Editing a helical minibinder against a DUF1307 protein

The target is a DUF1307 domain-containing protein from Eubacteriales, possibly a single domain of it: MKKMIGIVLAGLLLVGCSSQGSKNRTTCSGLVDGLDTEVTLNFDDNDQLLSMKVIGSMEADSEEQAEQIESMFSSDEDALKDMMGVSEGMSMDLKVKGKTVTITINADVEQLVDVGLIGADDASEMTKDELISYFEDQDMTCK

The starting design is a 71-residue minibinder: MDIKKEFKKFLKKMKKLFRDFLKDLRSGDSKGGSSPEKKKKSRRLKAFLAYMLLAMRMILEFMSEVMKKEQ

Here is the predicted structure of the unmutated complex.
């Protein structure tokens, strides 16, 4: 409960308290080794998964440190993307705002099926409730 | 600490992570016997979800280590 309260304060105060956004979206939040992690699942009108987004953020001790990290990732961004298979259906962004470093990994389900990383049956067979349960089993809270 | 050296080590770890993910996909497709019911519902999607979460963990852990050593 207290871990989830900490996660809720970080995620819900910034994201979960917003009443706007996509029409069929589920957001799951949790701490991974003390690090804030959020997963956003977007569904079509039939509750079929369209896309996924994993967001991680942390605070640097200074803006200089945050900028140093951004510069390091920018110097080999293509190499990092290549090694994560981020050429079709996946993308990764690293952004710095002040002291905050935010990493976002996006995945488009249709494109993942097209490149063969997941099967068409895989994506359609897993219900919204099962996806929520999967992330709850990872000690996350979904809303 | 040598940030460039540590970053190169990190990149190698991420590359290994992706290759291990692909290997698990192939192994799971042929592994587990002949039972169709044990072919595991949504196996590739679950493997991909695990990969995405683990990739994020490794990225955040690396950044945390860099930040701690830099103060």
């Amino acid at each position: 409960m207290k871990k989830m309260i900490g996660i809720v304060l970080a995620g819900l105060l910034l994201v979960g308290c917003s009443s706007q956004g996509s029409k069929n979206r589920t957001t799951c939040s949790g701490l991974v080794d003390g690090l804030d992690t959020e997963v956003t699942l977007n569904f079509d009108d039939n509750d079929q998964l369209l896309s996924m987004k994993v967001i991680g953020s942390m605070e640097a001790d200074s803006e200089e440190q945050a900028e140093q990290i951004e510069s390091m990732f920018s110097s080999d961004e293509d190499a990092l993307k290549d090694m994560m298979g981020v050429s079709e259906g996946m993308s990764m962004d690293l952004k710095v705002k002040g002291k905050t470093v935010t990493i976002t990994i996006n995945a488009d389900v249709e494109q993942l099926v097209d490149v063969g990383l997941i099967g068409a049956d895989d994506a359609s067979e897993m219900t919204k409730d099962e996806l929520i349960s999967y992330f709850e089993d990872q000690d996350m809270t979904c809303k | 600490m040598d940030i460039k050296k540590e970053f190169k080590k990190f990149l190698k770890k991420m590359k290994k992570l992706f290759r291990d993910f692909l290997k698990d996909l192939r192994s799971g497709d042929s592994k587990g016997g002949s039972s169709p019911e044990k072919k595991k519902k949504s196996r590739r999607l679950k493997a991909f979800l695990a990969y995405m979460l683990l990739a994020m963990r490794m990225i955040l852990e690396f950044m945390s280590e860099v930040m701690k050593k830099e103060q």

The site is a broad, methionine-rich surface formed by target strands and the helices beside them. The binder's second helix lies along the strands, touching the target's Met52, Val54, Ile103 and Ile105, and runs from its Glu125 and Met126 at one end to its Gln65 and Ile69 at the other. The binder's first helix covers the target's helical Met72, Phe73, Met83 and Met84. All structures and changes in binding described here are predicted, not measured.

We begin with phenylalanine in place of Met14 and valine in place of Lys46, and the design is far less likely to bind, by the model. The binder's Met14 lay against the target's Met83 and Met84, and its Lys46 against the target's Met126. No reliable complex emerges, so we can only suspect that a rigid ring or a short branched chain fits worse than the flexible originals.

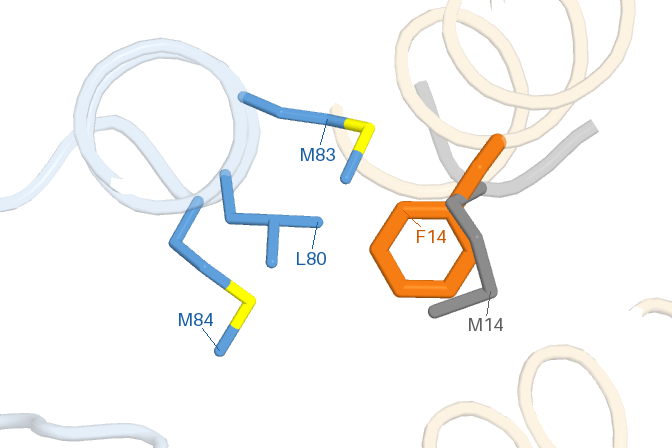
Phenylalanine in place of Met14 near the target's Leu80, Met83 and Met84, with the old side chain gray, the new one orange and target residues blue. Each close-up shows one of several predicted models, with close polar atoms joined by dashes; the description keeps to bonds found in a majority of the models.

The next step, phenylalanine in place of Met56 and glutamine in place of Leu60, gives a much poorer predicted binder. Both sit on the second helix, facing the strands: Met56 over the target's Val54, Gly56, Ile103 and Ile105, and Leu60 over its Leu35, Gly56 and Met58. The variant has no dependable placement. Crowding by the ring or burial of the amide could be responsible.

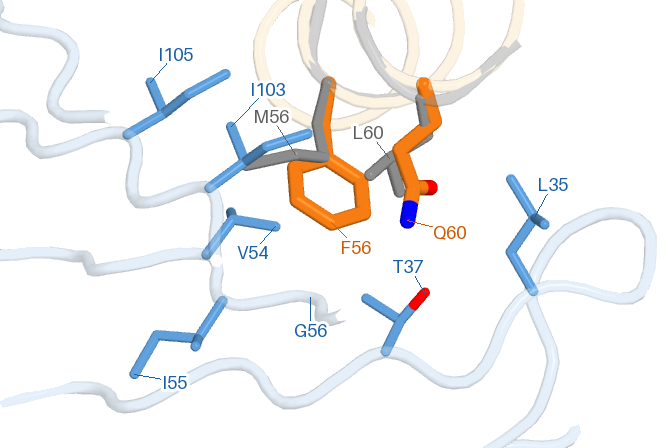
The edits at binder positions 56 and 60, with the target's Leu35, Val54, Gly56 and Ile103.

With alanine in place of Phe7 and aspartate in place of Ser64, binding is far less likely, by the model. The binder's Phe7 covered the target's Met72 and Phe73, while Ser64 only grazed the target's Met58. The model cannot settle on a complex. Alanine removes a large hydrophobic surface, though the new charge may also contribute.

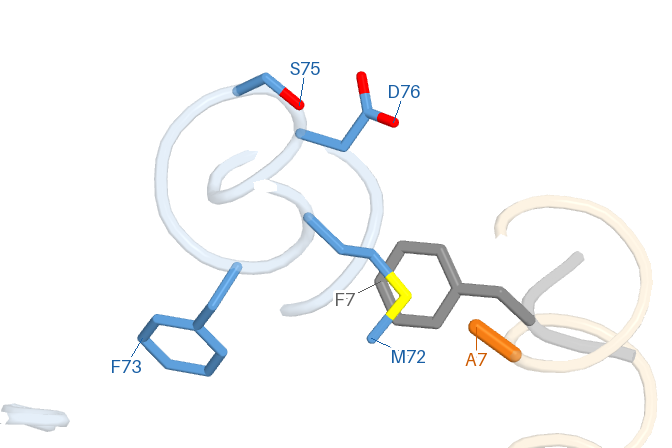
Alanine in place of Phe7, by the target's Met72 and Phe73.

Histidine in place of Phe10, with asparagine in place of Arg57, also makes a much poorer predicted binder. The binder's Phe10 rested on the target's Phe73, and Arg57 had no lasting partner. No trustworthy structure results. A more polar ring may suit Phe73 badly, and asparagine may weaken the second helix.

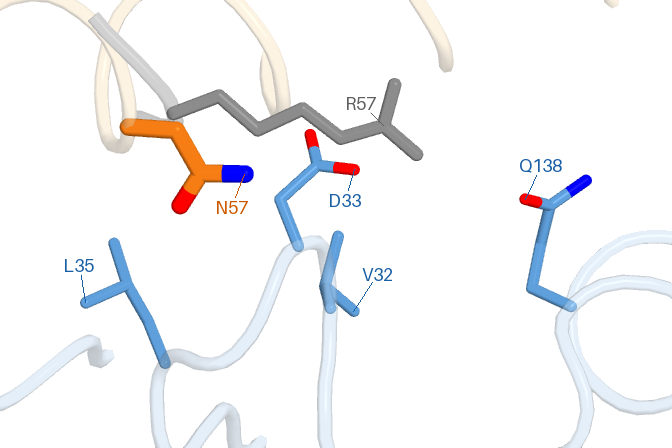
Asparagine in place of Arg57, near the target's Val32, Asp33 and Leu35.

Methionine in place of Leu45 and isoleucine in place of Met67 leave the design less likely to bind, by the model. Position 45 keeps the target's Met126 but loses its Met52 and Asp122; position 67 trades the target's Glu59 for Met58. The binder's Lys41 also loses its hydrogen bond to the target's Glu125 and its salt bridge to Glu130. New contacts form elsewhere, and neither edit can be singled out.

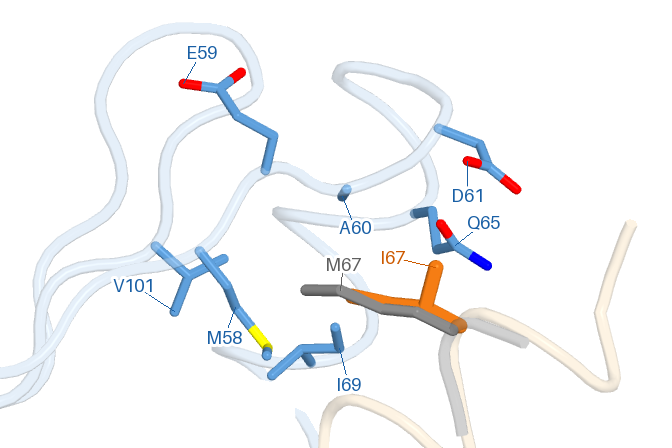
Isoleucine in place of Met67, among the target's Met58, Ala60, Gln65 and Ile69.

Next come glutamate in place of Lys15 and glutamine in place of Arg43, and the result is a far poorer predicted binder. The binder's Lys15 leaned on the target's Met83, and Arg43 brushed the target's Asp122. There is no credible new pose to inspect, but both edits remove positive charge near target aspartates, which plausibly costs attraction.

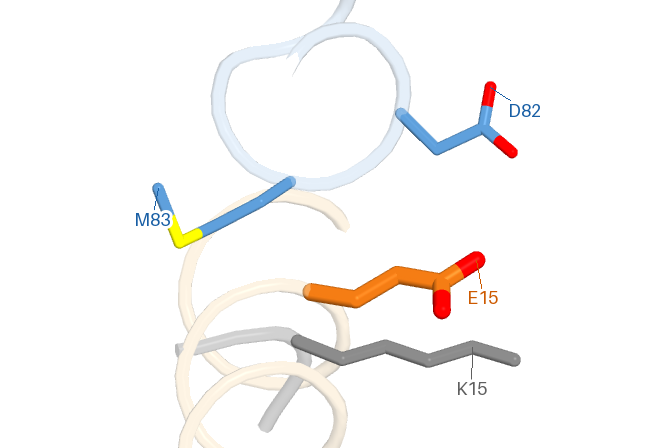
Glutamate in place of Lys15, beside the target's Asp82 and Met83.

A design with asparagine in place of Met52 and lysine in place of Phe62 is much less likely to bind, by the model. The binder's Met52 sat on the target's Val54, Ile105 and Ala107, and its Phe62 on the target's Met72 and Phe73. The variant finds no convincing position, probably because amides and charges are costly to strip of water against nonpolar surfaces.

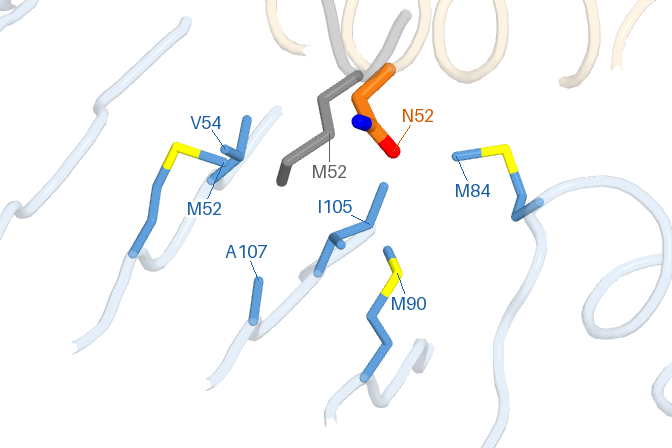
Asparagine in place of the binder's Met52, with the target's Val54, Ile105 and Ala107.

Phenylalanine in place of Leu11 and arginine in place of Met14 produce a much poorer predicted binder. These first-helix residues shared the target's Met83, with Leu11 also reaching its Leu80 and Met14 its Met84. The new complex is too uncertain to read. Both replacements of Met14 so far are larger, so space may be tight, but neither comes alone.

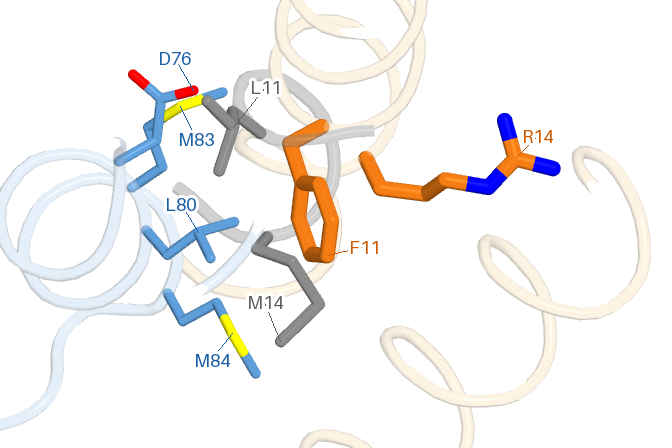
The edits at binder positions 11 and 14, facing the target's Leu80, Met83 and Met84.

With phenylalanine in place of Lys15 and isoleucine in place of Met63, the design is far less likely to bind, by the model. The ring still touches the target's Met83, while the shorter isoleucine keeps the target's Met58, Ile69, Phe73 and Ile103 but misses Val101. The binder's Phe10 and Lys41 lose contacts too. Lost reach or lost positive charge may matter, though these shifts hardly explain so large a drop.

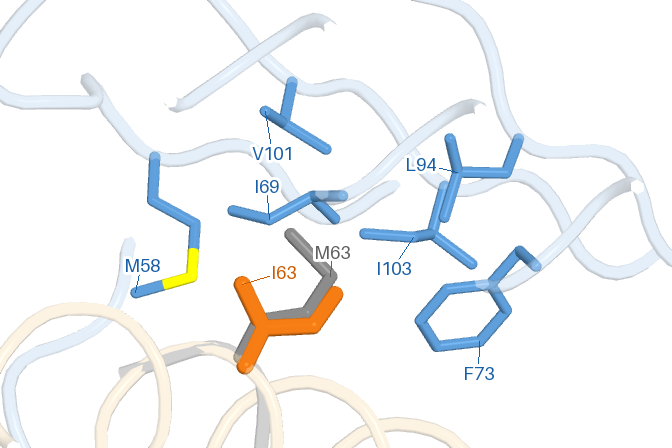
Isoleucine in place of Met63, among the target's Met58, Ile69, Phe73, Val101 and Ile103.

Isoleucine in place of Phe7, together with lysine in place of Leu45, yields a far poorer predicted binder. No reliable arrangement is found. The first edit again takes the ring away from the target's Met72 and Phe73, and the second puts a charge where leucine met the target's Met52 and Met126. Either could be enough.

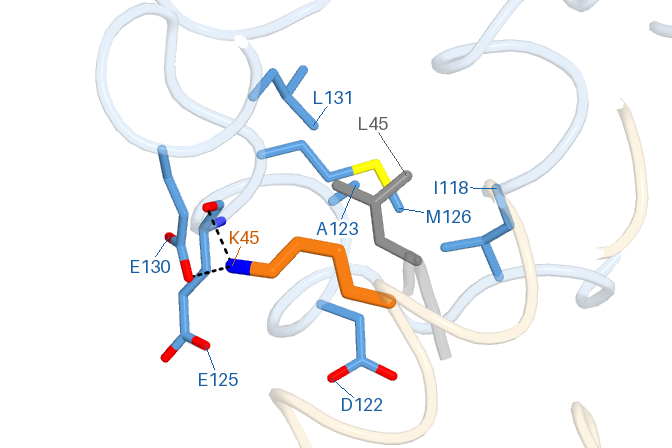
Lysine in place of Leu45, near the target's Ile118, Asp122 and Met126.

The next step has leucine in place of Phe48 and threonine in place of Ile59, and the design is more likely to bind, by the model. Leu48 keeps the ring's target partners: Met52, Met90, Ala107, Leu112 and Ile118. Thr59 keeps the target's Phe73 and Ile103 and trades Met84 for Met92. The binder's Lys15 gains a salt bridge to the target's Asp82, and its Leu22 reaches the target's Leu117. Smaller side chains may let the helices seat better. Both edits are carried forward in the best design so far.

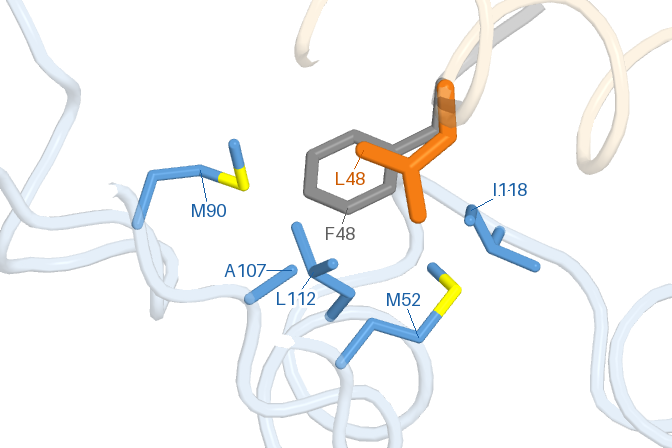
Leucine in place of Phe48, with the target's Met52, Met90, Ala107, Leu112 and Ile118.

On that background, methionine in place of Leu45 and methionine in place of Glu70 make a better predicted binder. Met45 keeps the target's Met126 and exchanges the target's Leu49 for Ile118 and Ala123. Where Glu70 only skimmed the target's Gln65, Met70 lies against Gln65, Gln68 and Ile69, apparently extending the nonpolar contact. Met45 appeared earlier in a losing pair, so its worth may depend on context, or Met70 may supply the gain. Both join the best design so far.

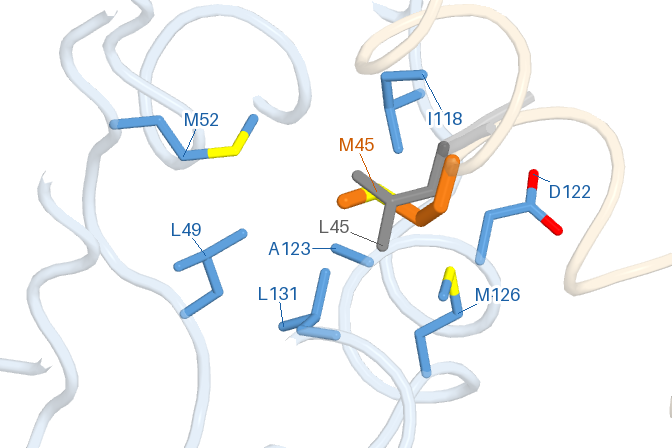
Methionine in place of Leu45, by the target's Ile118, Ala123 and Met126.

Histidine in place of Lys41 and glutamine in place of Leu60 make binding much less likely, by the model. His41 still touches the target's Glu125 but loses the backbone hydrogen bond. Gln60 bonds to the backbone of the target's Asp36 and gives up contact with its Gly56. This glutamine has now featured in two large losses, suggesting that the patch prefers a hydrocarbon chain.

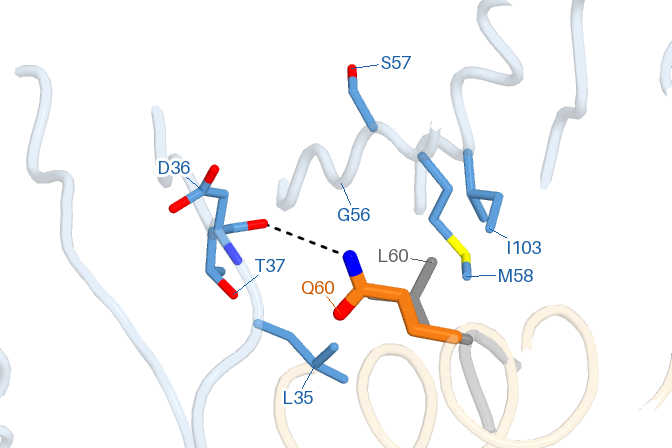
Glutamine in place of Leu60, with the target's Leu35, Asp36, Gly56 and Met58.

With arginine in place of Phe18 and leucine in place of Met56, the design is about as likely to bind, by the model. Arg18 keeps the target's Met84, drops Gly85 and Met90, and forms a salt bridge with Glu88. Leu56 holds the same target strand contacts except Ile105. The bridge may offset the lost packing. Neither edit is kept.

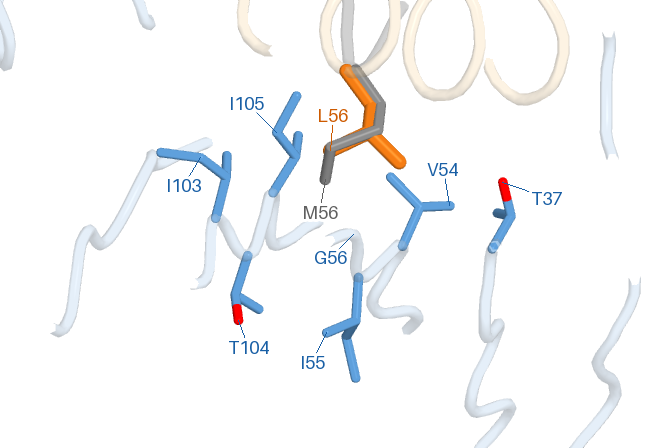
Leucine in place of Met56, over the target's Val54, Gly56, Ile103 and Ile105.

Methionine in place of Leu49 and lysine in place of Arg57 give an essentially equal predicted binder. Met49 meets the same target residues as leucine: Met52, Met126, Leu131, Tyr134 and Phe135. Lys57 preserves the salt bridge that Arg57 now makes with the target's Asp33. Contacts around the binder's Met56 shift, but each edit conserves the local chemistry, and the best design so far stands.

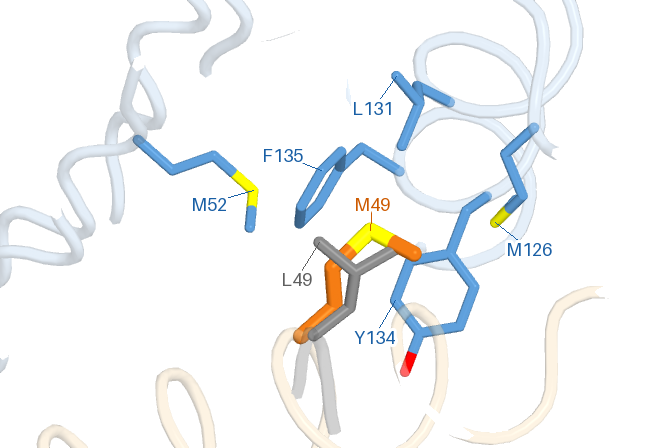
Methionine in place of the binder's Leu49, with the target's Met126, Leu131, Tyr134 and Phe135.

Tyrosine in place of Lys15, paired with arginine in place of Glu37, gives a poorer predicted binder. Tyrosine still rests on the target's Met83, and position 37 makes no stable contact either way. The binder's Glu61 now lies near the target's like-charged Asp33, and its Met63 leaves the target's Ile103. Each replacement of Lys15 so far removes positive charge beside the target's Asp82, a possible common cause.

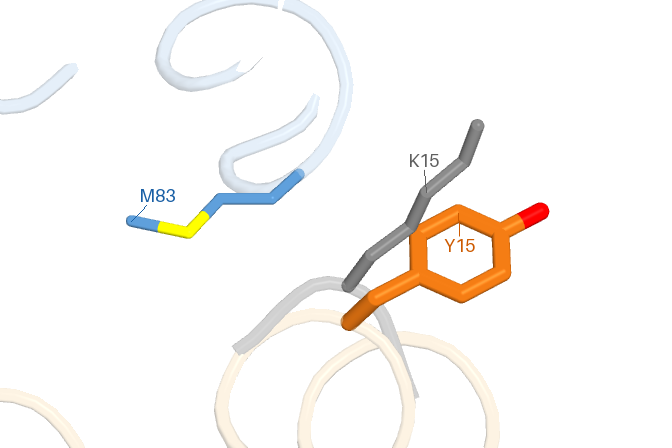
Tyrosine in place of Lys15, against the target's Met83.

With glutamate in place of Leu53 and leucine in place of Gln71, the design is far less likely to bind, by the model. The binder's Leu53 touched the target's Phe135, and its terminal Gln71 hydrogen-bonded to the target's Asp61. No well-defined complex remains. A carboxylate facing an aromatic, nonpolar patch seems the likelier culprit.

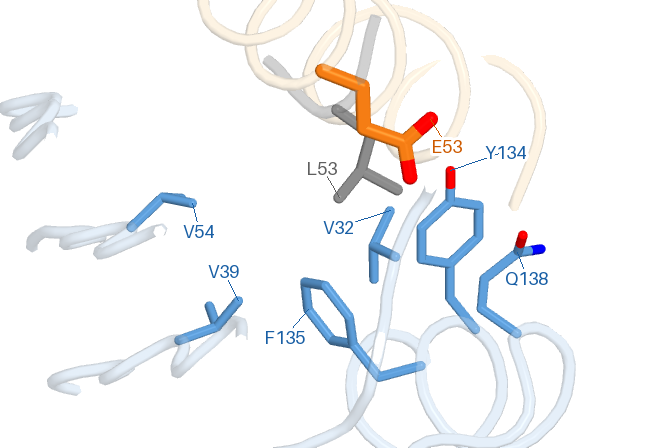
Glutamate in place of Leu53, near the target's Val54, Tyr134 and Phe135.

Phenylalanine in place of Leu22 and aspartate in place of Lys41 result in a poorer predicted binder. Phe22 keeps the contact with the target's Leu117. Asp41 loses the target's Glu125 and sits close to its Asp122, where the negative charges should repel. As with histidine, giving up lysine at this acidic edge accompanies a loss.

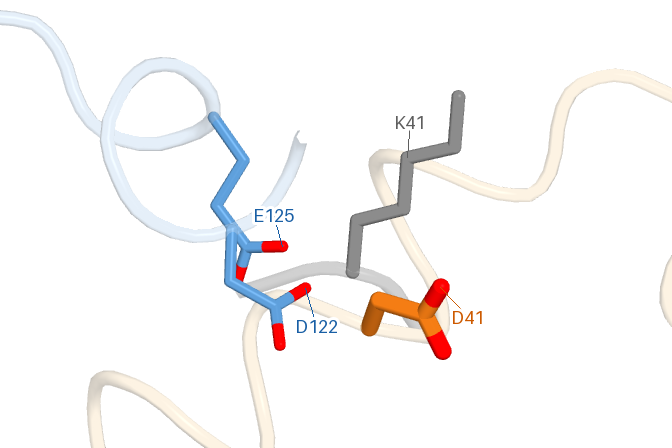
Aspartate in place of Lys41, near the target's Asp122 and Glu125.

Methionine in place of Leu49 returns with serine in place of Gln71, and the design is neither more nor less likely to bind, by the model. Met49 again keeps leucine's partners. Ser71 loses the hydrogen bond to the target's Asp61, which suggests that this bond matters little and points back to Glu53 in the earlier loss. Neither edit is kept.

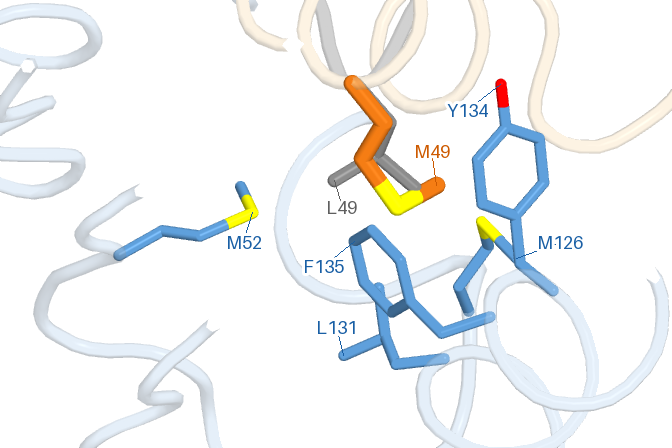
Methionine in place of the binder's Leu49, among the target's Met52, Met126, Leu131, Tyr134 and Phe135.

The best design overall carries Met45, Leu48, Thr59 and Met70. It is a far better predicted binder than the start, with a confidently modelled interface: MDIKKEFKKFLKKMKKLFRDFLKDLRSGDSKGGSSPEKKKKSRRMKALLAYMLLAMRMTLEFMSEVMKKMQ

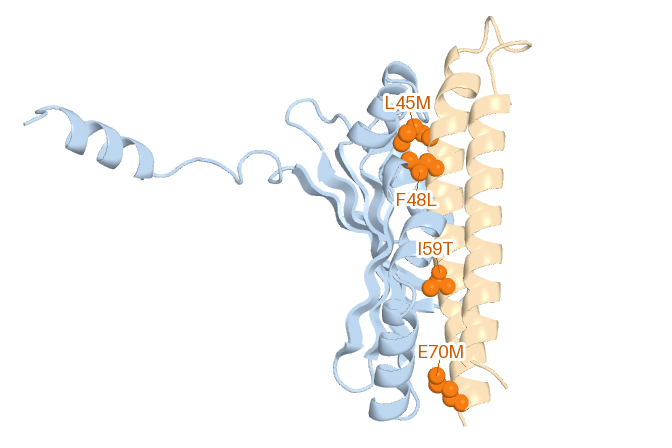
The whole final complex, with the target pale blue, the binder pale orange and side chains that differ from the start as orange spheres.

Since every edit came paired, the lessons about single positions are inferences. The predictions favor a long, mostly nonpolar face on the binder's second helix: methionines at 52, 56 and 63 over the target's strands, leucine at 53 by its Phe135, and leucine at 60 by its Leu35 and Met58. Leucine appears tolerable at 56, and either leucine or methionine serves at 49. Extra bulk is not required, as leucine at 48 and threonine at 59 improve the prediction together. So do methionines at 45 and 70, toward the two ends of that helix.

The predictions also favor phenylalanines at binder positions 7, 10 and 62 around the target's Met72 and Phe73, with Leu11 and Met14 against its Met83. At the acidic rim they favor positive residues: lysines at 15 and 41, and arginine or lysine at 57. They disfavor charges or amides in the nonpolar core, larger side chains at 14, and acidic residues facing the target's aspartates.